Substitutions in an antibody Fv directed at a Streptomyces ABC transporter domain

The target was an ABC transporter C-terminal domain-containing protein from Streptomyces, possibly represented here by a single domain. Its site was helical, with many acidic side chains lying among a few hydrophobic ones. All structures and binding effects described here were computed, and none was measured.

Target sequence: EERPAAAVSAKDGRAAKKELQKIERRLDKIAGRETTLHQQIADNATDFEKVAKLDAELRELGGERDELEMRWLELAEDA

Starting Fv: VH: EVQLVESGGSVVQPGRALRLSCAASGITLSFYSMYWVRQAPGKGLEWLGYISSGGRYIYYADSVKGRFTISRDNSKNTLYLQMNSLRIEDTAVYYCAKGMGYTIRARMAFSVWGQGTTVTVSS VL: QSVLTQPRSVSGSPGQSVTISCTGTSSDVGRYNFFSWYQQHPGKAPKFMIYDVSKRASGVPDRFSGSKSGNTASLIISGLQAEDEADYYCSSLASPSRHVFGGGTQLTVL

Here is the predicted structure of the unmutated complex.
């Protein structure tokens, strides 16, 4: 249940905090890209092939965001 | 302005099914985790479940697991709650709620709530 | 079952301060530092007040503040006003996949 004391060190805590910050930066970049993609979909609403490609990218980014958020939560539990 | 509007609440008999909708305006739902919360008459708030922004993770409270299904249609900017095998204890006001903001720390809070839709299960 | 314990009721006089506590177990809740607080007037939807333990939602007066010590989060309301009379709920993560609410606290302003 509890982590061994030797497995939770200052070095491990510092590494976890760095990874949390890296995840947060990537999540910010994903949000920015998603905003751009939604604008592009709105601007090209009648071009069904382009919209389909933009939607596919949105789905991939959403999936990456889901995985990063779950990873962040797991790491925040340890930090 | 960001708004969430629940609909679909009604009076139904035990054992029946009901589908609630939560229509969002002023935001794009795919940026946010979404939640369902209920409140029985005179009682406190009960978290029912969560759907991640990308839709890959869907989790339920033990009280509704196996009977309720959360889904989302991002093209309609709408969140759904399918409620099967309804019981008298499911009588409540049902709220949808949006996770907060862009940062992961803010996403852990219920920042915008709908006005609620009432489900009454009685024979 | 709720793992967050709140007092059933708290009271205070206008102009004074009150504290509403929210206590979780050390194994589940408190570990995430993600306590949030919601105000609910009768017949209304909950209103988002505090997130991430101590950060105020937009438009919330600074007389509302939050803190945490160990497994206990606190909502502090100073300079009590009549409109503060409401129910208050804390919330936190019980695990990465499960949120919980406290049982709620009825604040009476006398």
């Amino acid at each position: 249940e509890e982590r061994p004391a030797a497995a939770v060190s200052a070095k491990d805590g510092r590494a976890a905090k760095k990874e949390l910050q890296k995840i947060e930066r990537r999540l910010d970049k994903i949000a920015g890209r998603e905003t751009t993609l939604h604008q592009q979909i709105a601007d090209n609403a009648t071009d069904f092939e382009k919209v389909a490609k933009l939607d596919a990218e949105l789905r991939e980014l959403g999936g990456e965001r889901d995985e990063l958020e779950m990873r962040w939560l797991e790491l925040a539990e340890d930090a | 302005e960001v708004q969430l509007v629940e609909s679909g609440g009604s009076v139904v008999q035990p054992g029946r099914a009901l589908r609630l909708s939560c229509a969002a305006s002023g935001i794009t739902l795919s940026f946010y985790s979404m939640y369902w919360v209920r409140q029985a008459p005179g009682k406190g708030l009960e978290w029912l479940g969560y759907i991640s922004s990308g839709g890959r993770y869907i989790y339920y409270a033990d009280s509704v697991k196996g009977r309720f299904t959360i889904s989302r249609d991002n093209s309609k900017n709408t969140l759904y709650l399918q409620m099967n095998s309804l019981r008298i204890e499911d009588t409540a006001v049902y709220y949808c709620a949006k996770g907060m903001g862009y940062t992961i720390r803010a996403r852990m809070a219920f920042s915008v709530w709908g006005q609620g839709t009432t489900v009454t299960v009685s024979s | 079952q709720s793992v967050l314990t709140q007092p059933r009721s708290v009271s205070g006089s206008p102009g004074q301060s009150v504290t509403i506590s929210c206590t979780g177990t050390s194994s589940d809740v408190g570990r995430y530092n993600f306590f949030s607080w919601y105000q609910q007037h009768p017949g209304k939807a909950p209103k988002f007040m505090i997130y991430d333990v101590s950060k105020r939602a937009s438009g919330v007066p600074d007389r509302f503040s939050g803190s945490k010590s160990g497994n206990t989060a606190s909502l502090i309301i100073s300079g009590l006003q009549a409109e503060d009379e409401a129910d208050y709920y804390c919330s936190s993560l019980a695990s990465p996949s499960r949120h919980v609410f406290g049982g709620g606290t009825q604040l009476t302003v006398l």

Residues are numbered sequentially along each chain, without an antibody numbering scheme; those marked heavy or light belong to the binder. Initially, CDR-H1 lay against target E34, T35 and H38, and CDR-H2 against target R65, D66, E67 and M70. CDR-H3 and the light chain covered target E69, W72, L73 and E77. Each variant was built on the running best and compared with it.

On my reading of the prediction, heavy Y57W + R105I was a loss for binding. Heavy Y57 had packed against target D66, E67 and M70 and hydrogen-bonded to E67, while heavy R105 had rested on target W72. The variant could not be placed reliably, so the cause could lie with either substitution.

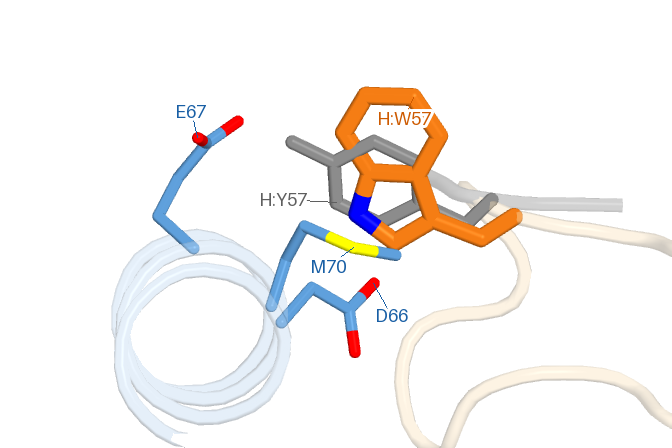
Heavy Y57W beside target D66, E67 and M70, with the old side chain gray, the new one orange and the target blue. Only one of the repeated predictions is pictured each time, with dashes for its possible hydrogen bonds; some don't hold up in repeat predictions, and the text doesn't count them.

According to the structural model, heavy G54S + R56N decreased binding. Both original backbones had hydrogen-bonded to target D66, and heavy R56 had formed a salt bridge with target E67. No dependable complex emerged, although a short, neutral asparagine could not have preserved that charge pairing.

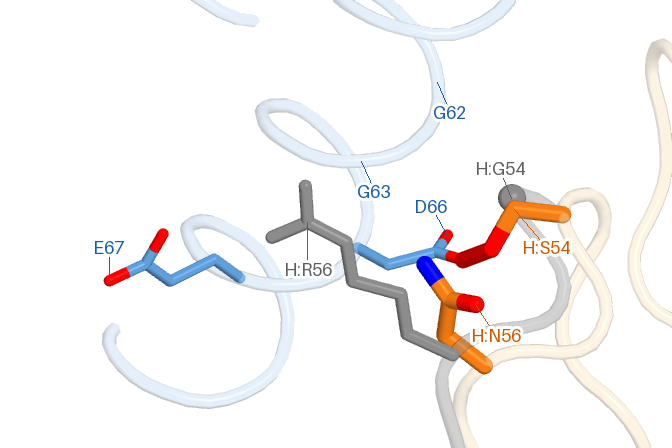
Heavy G54S + R56N near target G62, G63, D66 and E67.

Relative to the running best, heavy F31I + G55D gave a roughly equivalent predicted binder and was not retained. Isoleucine still touched target H38 but lacked the phenylalanine's packing on target E34 and T35. Heavy D55 kept the bond to target D66, which ran through the backbone and so needed no particular side chain.

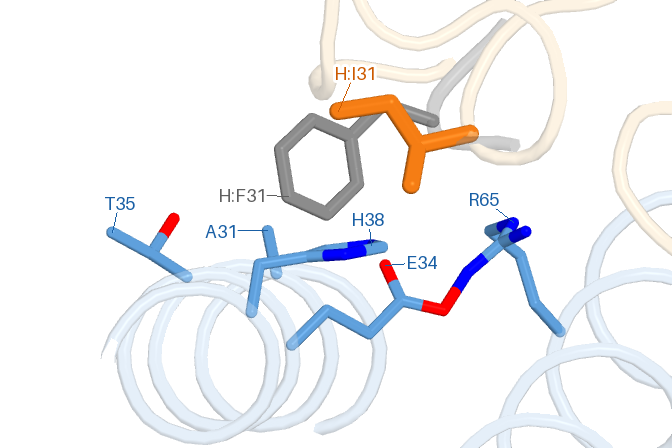
Heavy F31I with target E34, T35 and H38.

Following heavy S30D + R107I, the Fv was expected to bind more weakly. Heavy S30 had hydrogen-bonded to target H38 and R65, and heavy R107 had paired with target E69 despite the nearby positive charge of R65. The new arrangement was uncertain, but removing a salt bridge and adding an acid near an acidic surface were both plausible costs.

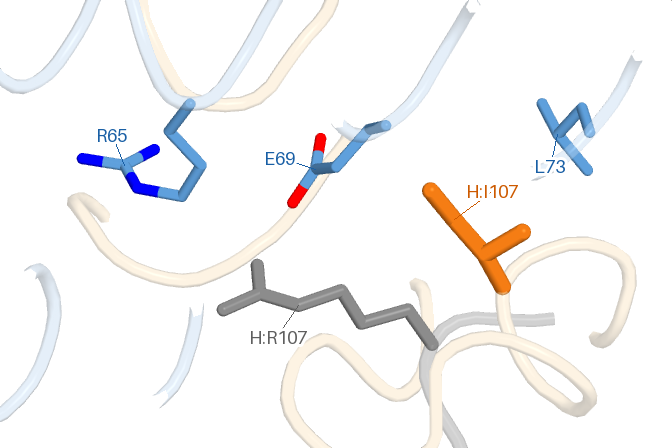
Heavy R107I with target R65, E69 and L73.

Heavy S33N + S53Y appeared to be a loss for predicted binding and yielded no trustworthy complex. Heavy S33 had only grazed target E69, whereas heavy S53 had hydrogen-bonded to target R65 and D66. A tyrosine may have been too large for the latter role, though it was not tested alone.

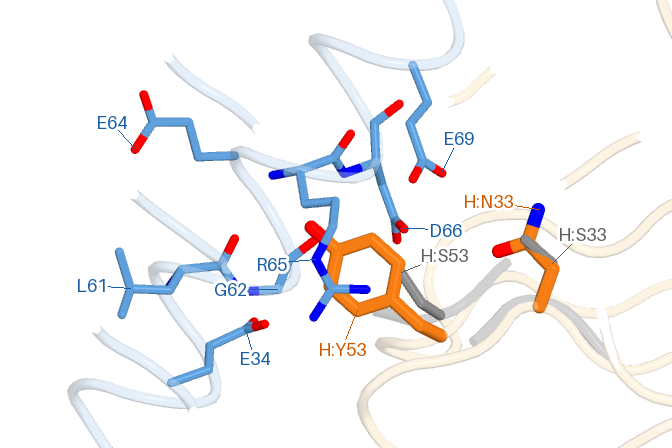
Heavy S33N + S53Y laid onto the earlier design's pose, near target R65, D66 and E69.

In the model, heavy F31K + R105E reduced binding. The original residues had packed on the target around E34 and on W72, respectively, and their replacements could not be positioned with confidence. The glutamate may have been repelled by the acidic target, but its effect was inseparable from the lysine's.

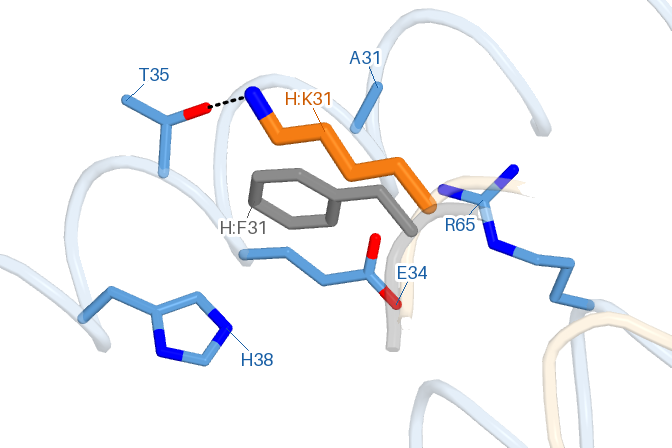
Heavy F31K beside target E34, T35 and H38.

Heavy Y57R made the Fv a poorer predicted binder than the running best, again without a reliable structure. This lone substitution suggested that the tyrosine's combination of ring packing on target M70 and a hydrogen bond to target E67 mattered more than added positive charge. The earlier failure of the tryptophan-containing pair was consistent with that view.

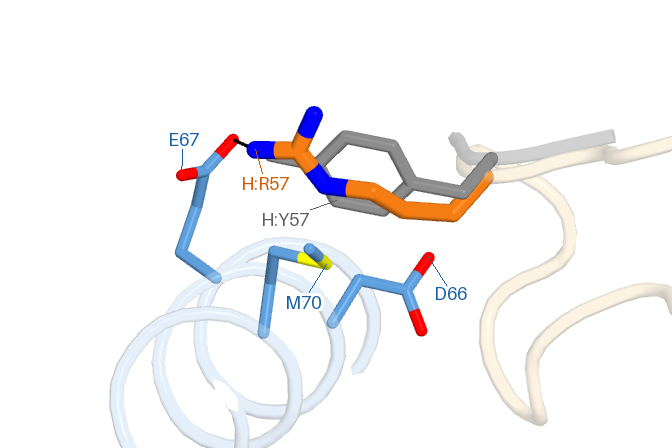
Heavy Y57R beside target D66, E67 and M70.

After heavy T28H, the Fv was predicted to bind more strongly, and this variant became the running best. Both residues packed on target H38, but the histidine ring probably offered a broader surface. Heavy S52 also gained packing against target D66.

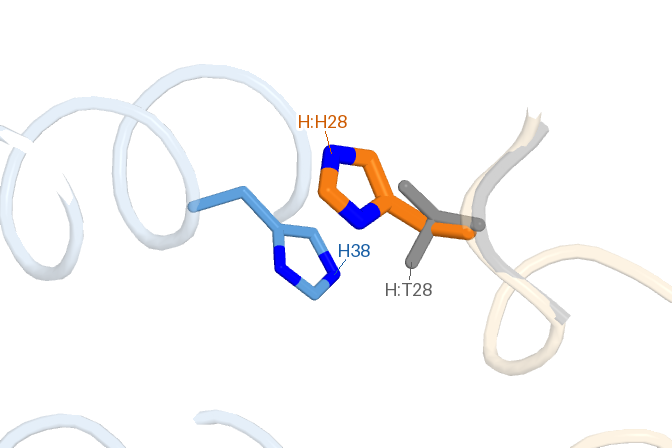
Heavy T28H against target H38.

I read heavy F31S + M108F as a gain for predicted binding, and both substitutions were carried forward. Serine gave up the packing on target E34, T35 and H38, and heavy S30 lost its bond to H38. Heavy F108 packed on target L73, as methionine had, and light L93 joined it. Better enclosure of that leucine may have outweighed the losses, though neither substitution was isolated.

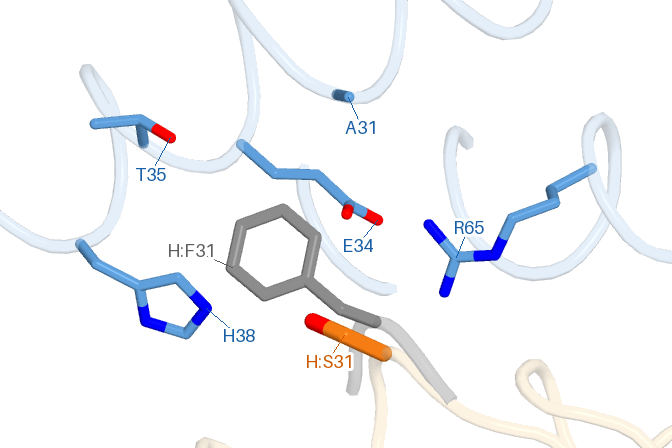
Heavy F31S with target E34, T35, H38 and R65.

The model indicated that light R31K + L93V decreased binding. Light R31, which by then only brushed target D78, gave way to a lysine packing on target E77. The shorter valine almost lost touch with target L73, which may have been the cost, even though light F34 gained contact there.

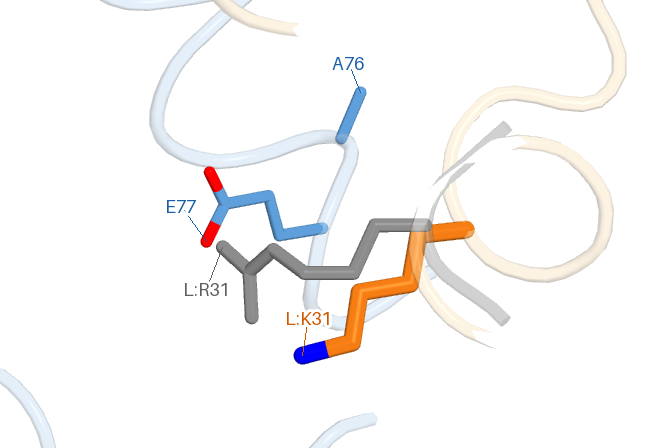
Light R31K near target A76 and E77, with the old binder laid onto the new pose.

Against the running best, heavy G54A + M100G produced a better predicted binder and took its place. Alanine kept the backbone bond to target D66 and added packing on target G62, where the absence of a side chain presumably left room for a methyl group. Heavy position 100 had no stable target contact before or after, although an indirect contribution remained possible. Elsewhere, heavy S31 bonded to target E34 and heavy Y50 reached target M70, while heavy Y102 left target A31.

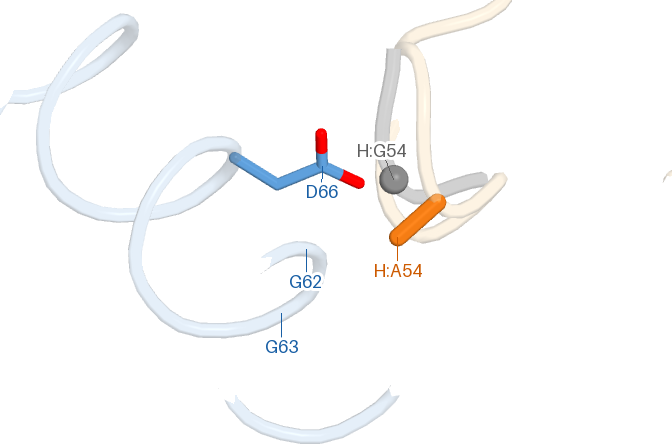
Heavy G54A with target G62, G63 and D66.

With heavy S31R + light R31T, the Fv was expected to bind more tightly, and the pair was retained. Where serine had hydrogen-bonded to target E34, arginine packed against it, formed a salt bridge, and also bonded to target T35 and the backbone of A31. Its reach and multiple hydrogen-bond donors probably suited this patch, though credit belonged to the pair. Light position 31 lost the salt bridge it had by then regained with target E77, while light Y32 gained packing on target W72.

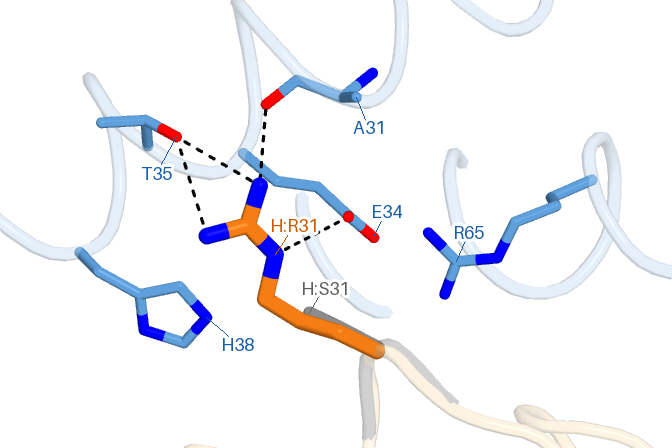
Heavy S31R with target A31, E34 and T35.

Light S95Y, as I interpreted the model, was a loss for binding. Tyrosine packed on target E77, which serine had scarcely reached, and new contacts appeared elsewhere. However, light Y32 lost target W72 and light P96 lost target L73, suggesting that the bulky ring disturbed the neighboring hydrophobic fit.

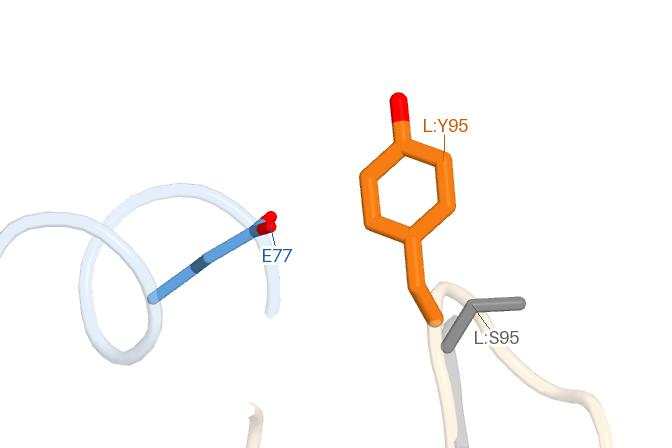
Light S95Y beside target E77.

According to the prediction, heavy H28Y left binding essentially unchanged, and histidine stayed. Both rings packed on target H38, so either seemed able to supply the surface that threonine had provided less well.

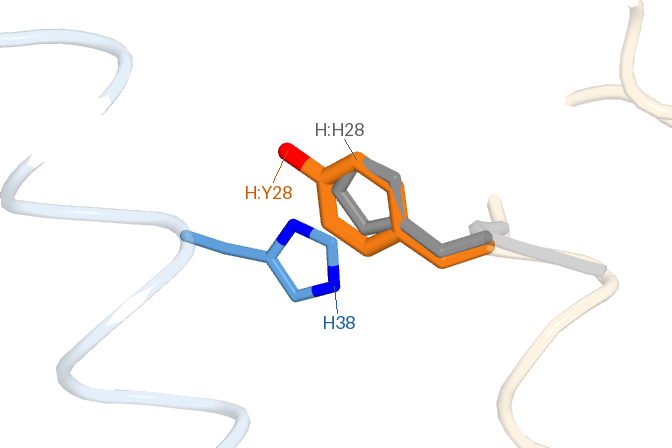
Heavy H28Y against target H38.

Compared with the running best, heavy R56Q + F108L made a poorer predicted binder. Glutamine replaced the salt bridge to target E67 with a neutral hydrogen bond. Leucine touched both target W72 and L73, but light Y32 lost its hold on those residues. Either the missing charge or the altered packing could have been responsible.

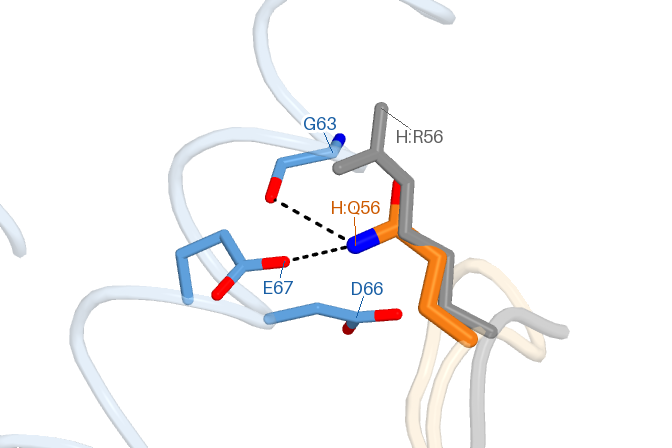
Heavy R56Q with target G63, D66 and E67.

Following heavy I104L + light T31K, modelled binding was weaker. Leucine retained target E69 and W72 but exchanged E24 for L27, and lysine, like threonine, hardly met target E77. Light Y32 lost its packing on target W72 and A76 and its bond to the L73 backbone, perhaps the more consequential change.

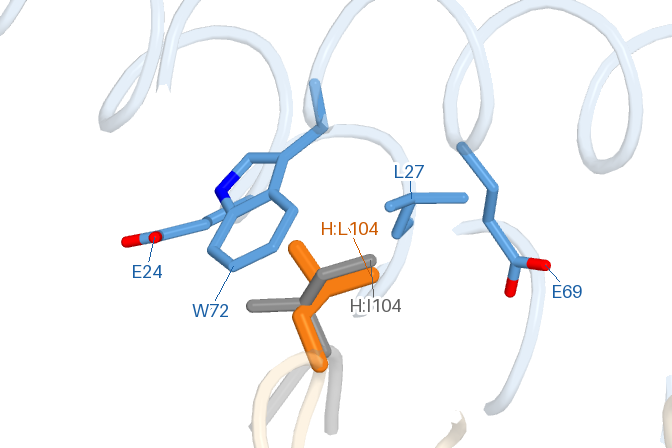
Heavy I104L among target E24, L27, E69 and W72.

I took heavy S30T + Y102G to be a loss for predicted binding. Threonine preserved the backbone bond to target R65, but glycine removed the packing that heavy Y102 had recovered on target A31. Light Y32 also slipped from target W72. Losing the heavy Y102 ring, and perhaps loosening CDR-H3, seemed the likelier explanation, although the pair was not separated.

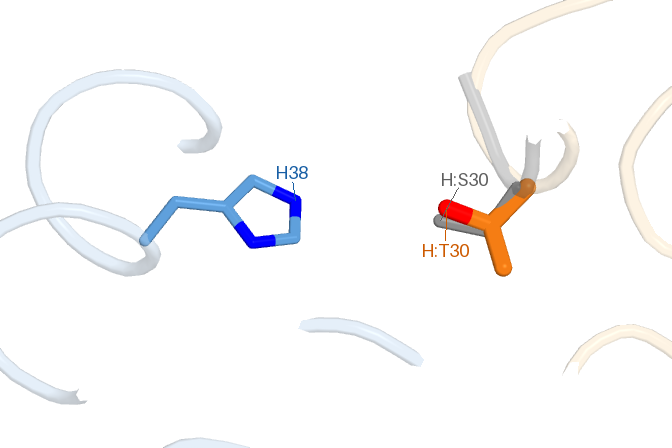
Heavy S30T near target H38.

The best design overall carried heavy T28H + F31R + G54A + M100G + M108F together with light R31T. It was predicted to bind far better than the starting Fv, through a confidently modelled interface.

Final Fv: VH: EVQLVESGGSVVQPGRALRLSCAASGIHLSRYSMYWVRQAPGKGLEWLGYISSAGRYIYYADSVKGRFTISRDNSKNTLYLQMNSLRIEDTAVYYCAKGGGYTIRARFAFSVWGQGTTVTVSS VL: QSVLTQPRSVSGSPGQSVTISCTGTSSDVGTYNFFSWYQQHPGKAPKFMIYDVSKRASGVPDRFSGSKSGNTASLIISGLQAEDEADYYCSSLASPSRHVFGGGTQLTVL

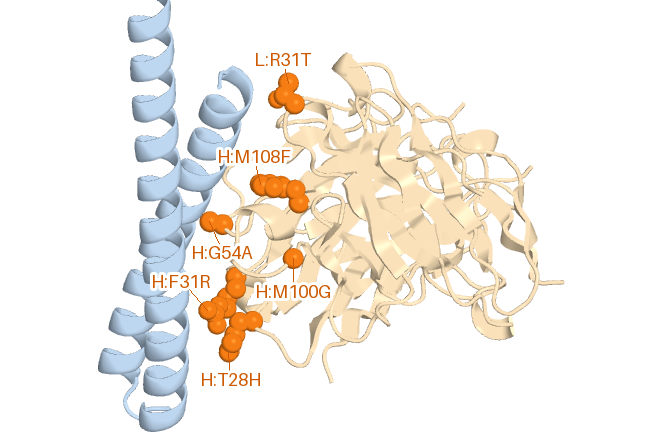
The whole final complex, with the target pale blue, the binder pale orange and side chains that differ from the start shown as orange spheres.

Taken together, the predictions favored a ring at heavy 28 against target H38 and, in a paired change, arginine at heavy 31 facing target E34. Around target D66 they favored small residues at heavy 52 to 54, with serine hydroxyls and the loop backbone supplying hydrogen bonds. Arginines at heavy 56 and 107 complemented target E67 and E69, while heavy Y57 covered target M70 and heavy Y102 covered target A31. Target W72 and L73 were best met by hydrophobic and aromatic side chains, namely heavy I104 and F108 and light Y32, F34, L93 and P96.

The clearest changes to avoid were arginine at heavy 57 and tyrosine at light 95. Paired variants argued more tentatively against replacing heavy R56, R105 or R107, enlarging heavy S53, or trimming heavy Y102 or light L93. Neither added positive charge nor a new contact was sufficient in itself, and variants that pulled light Y32 away from target W72 were consistently predicted to bind less well.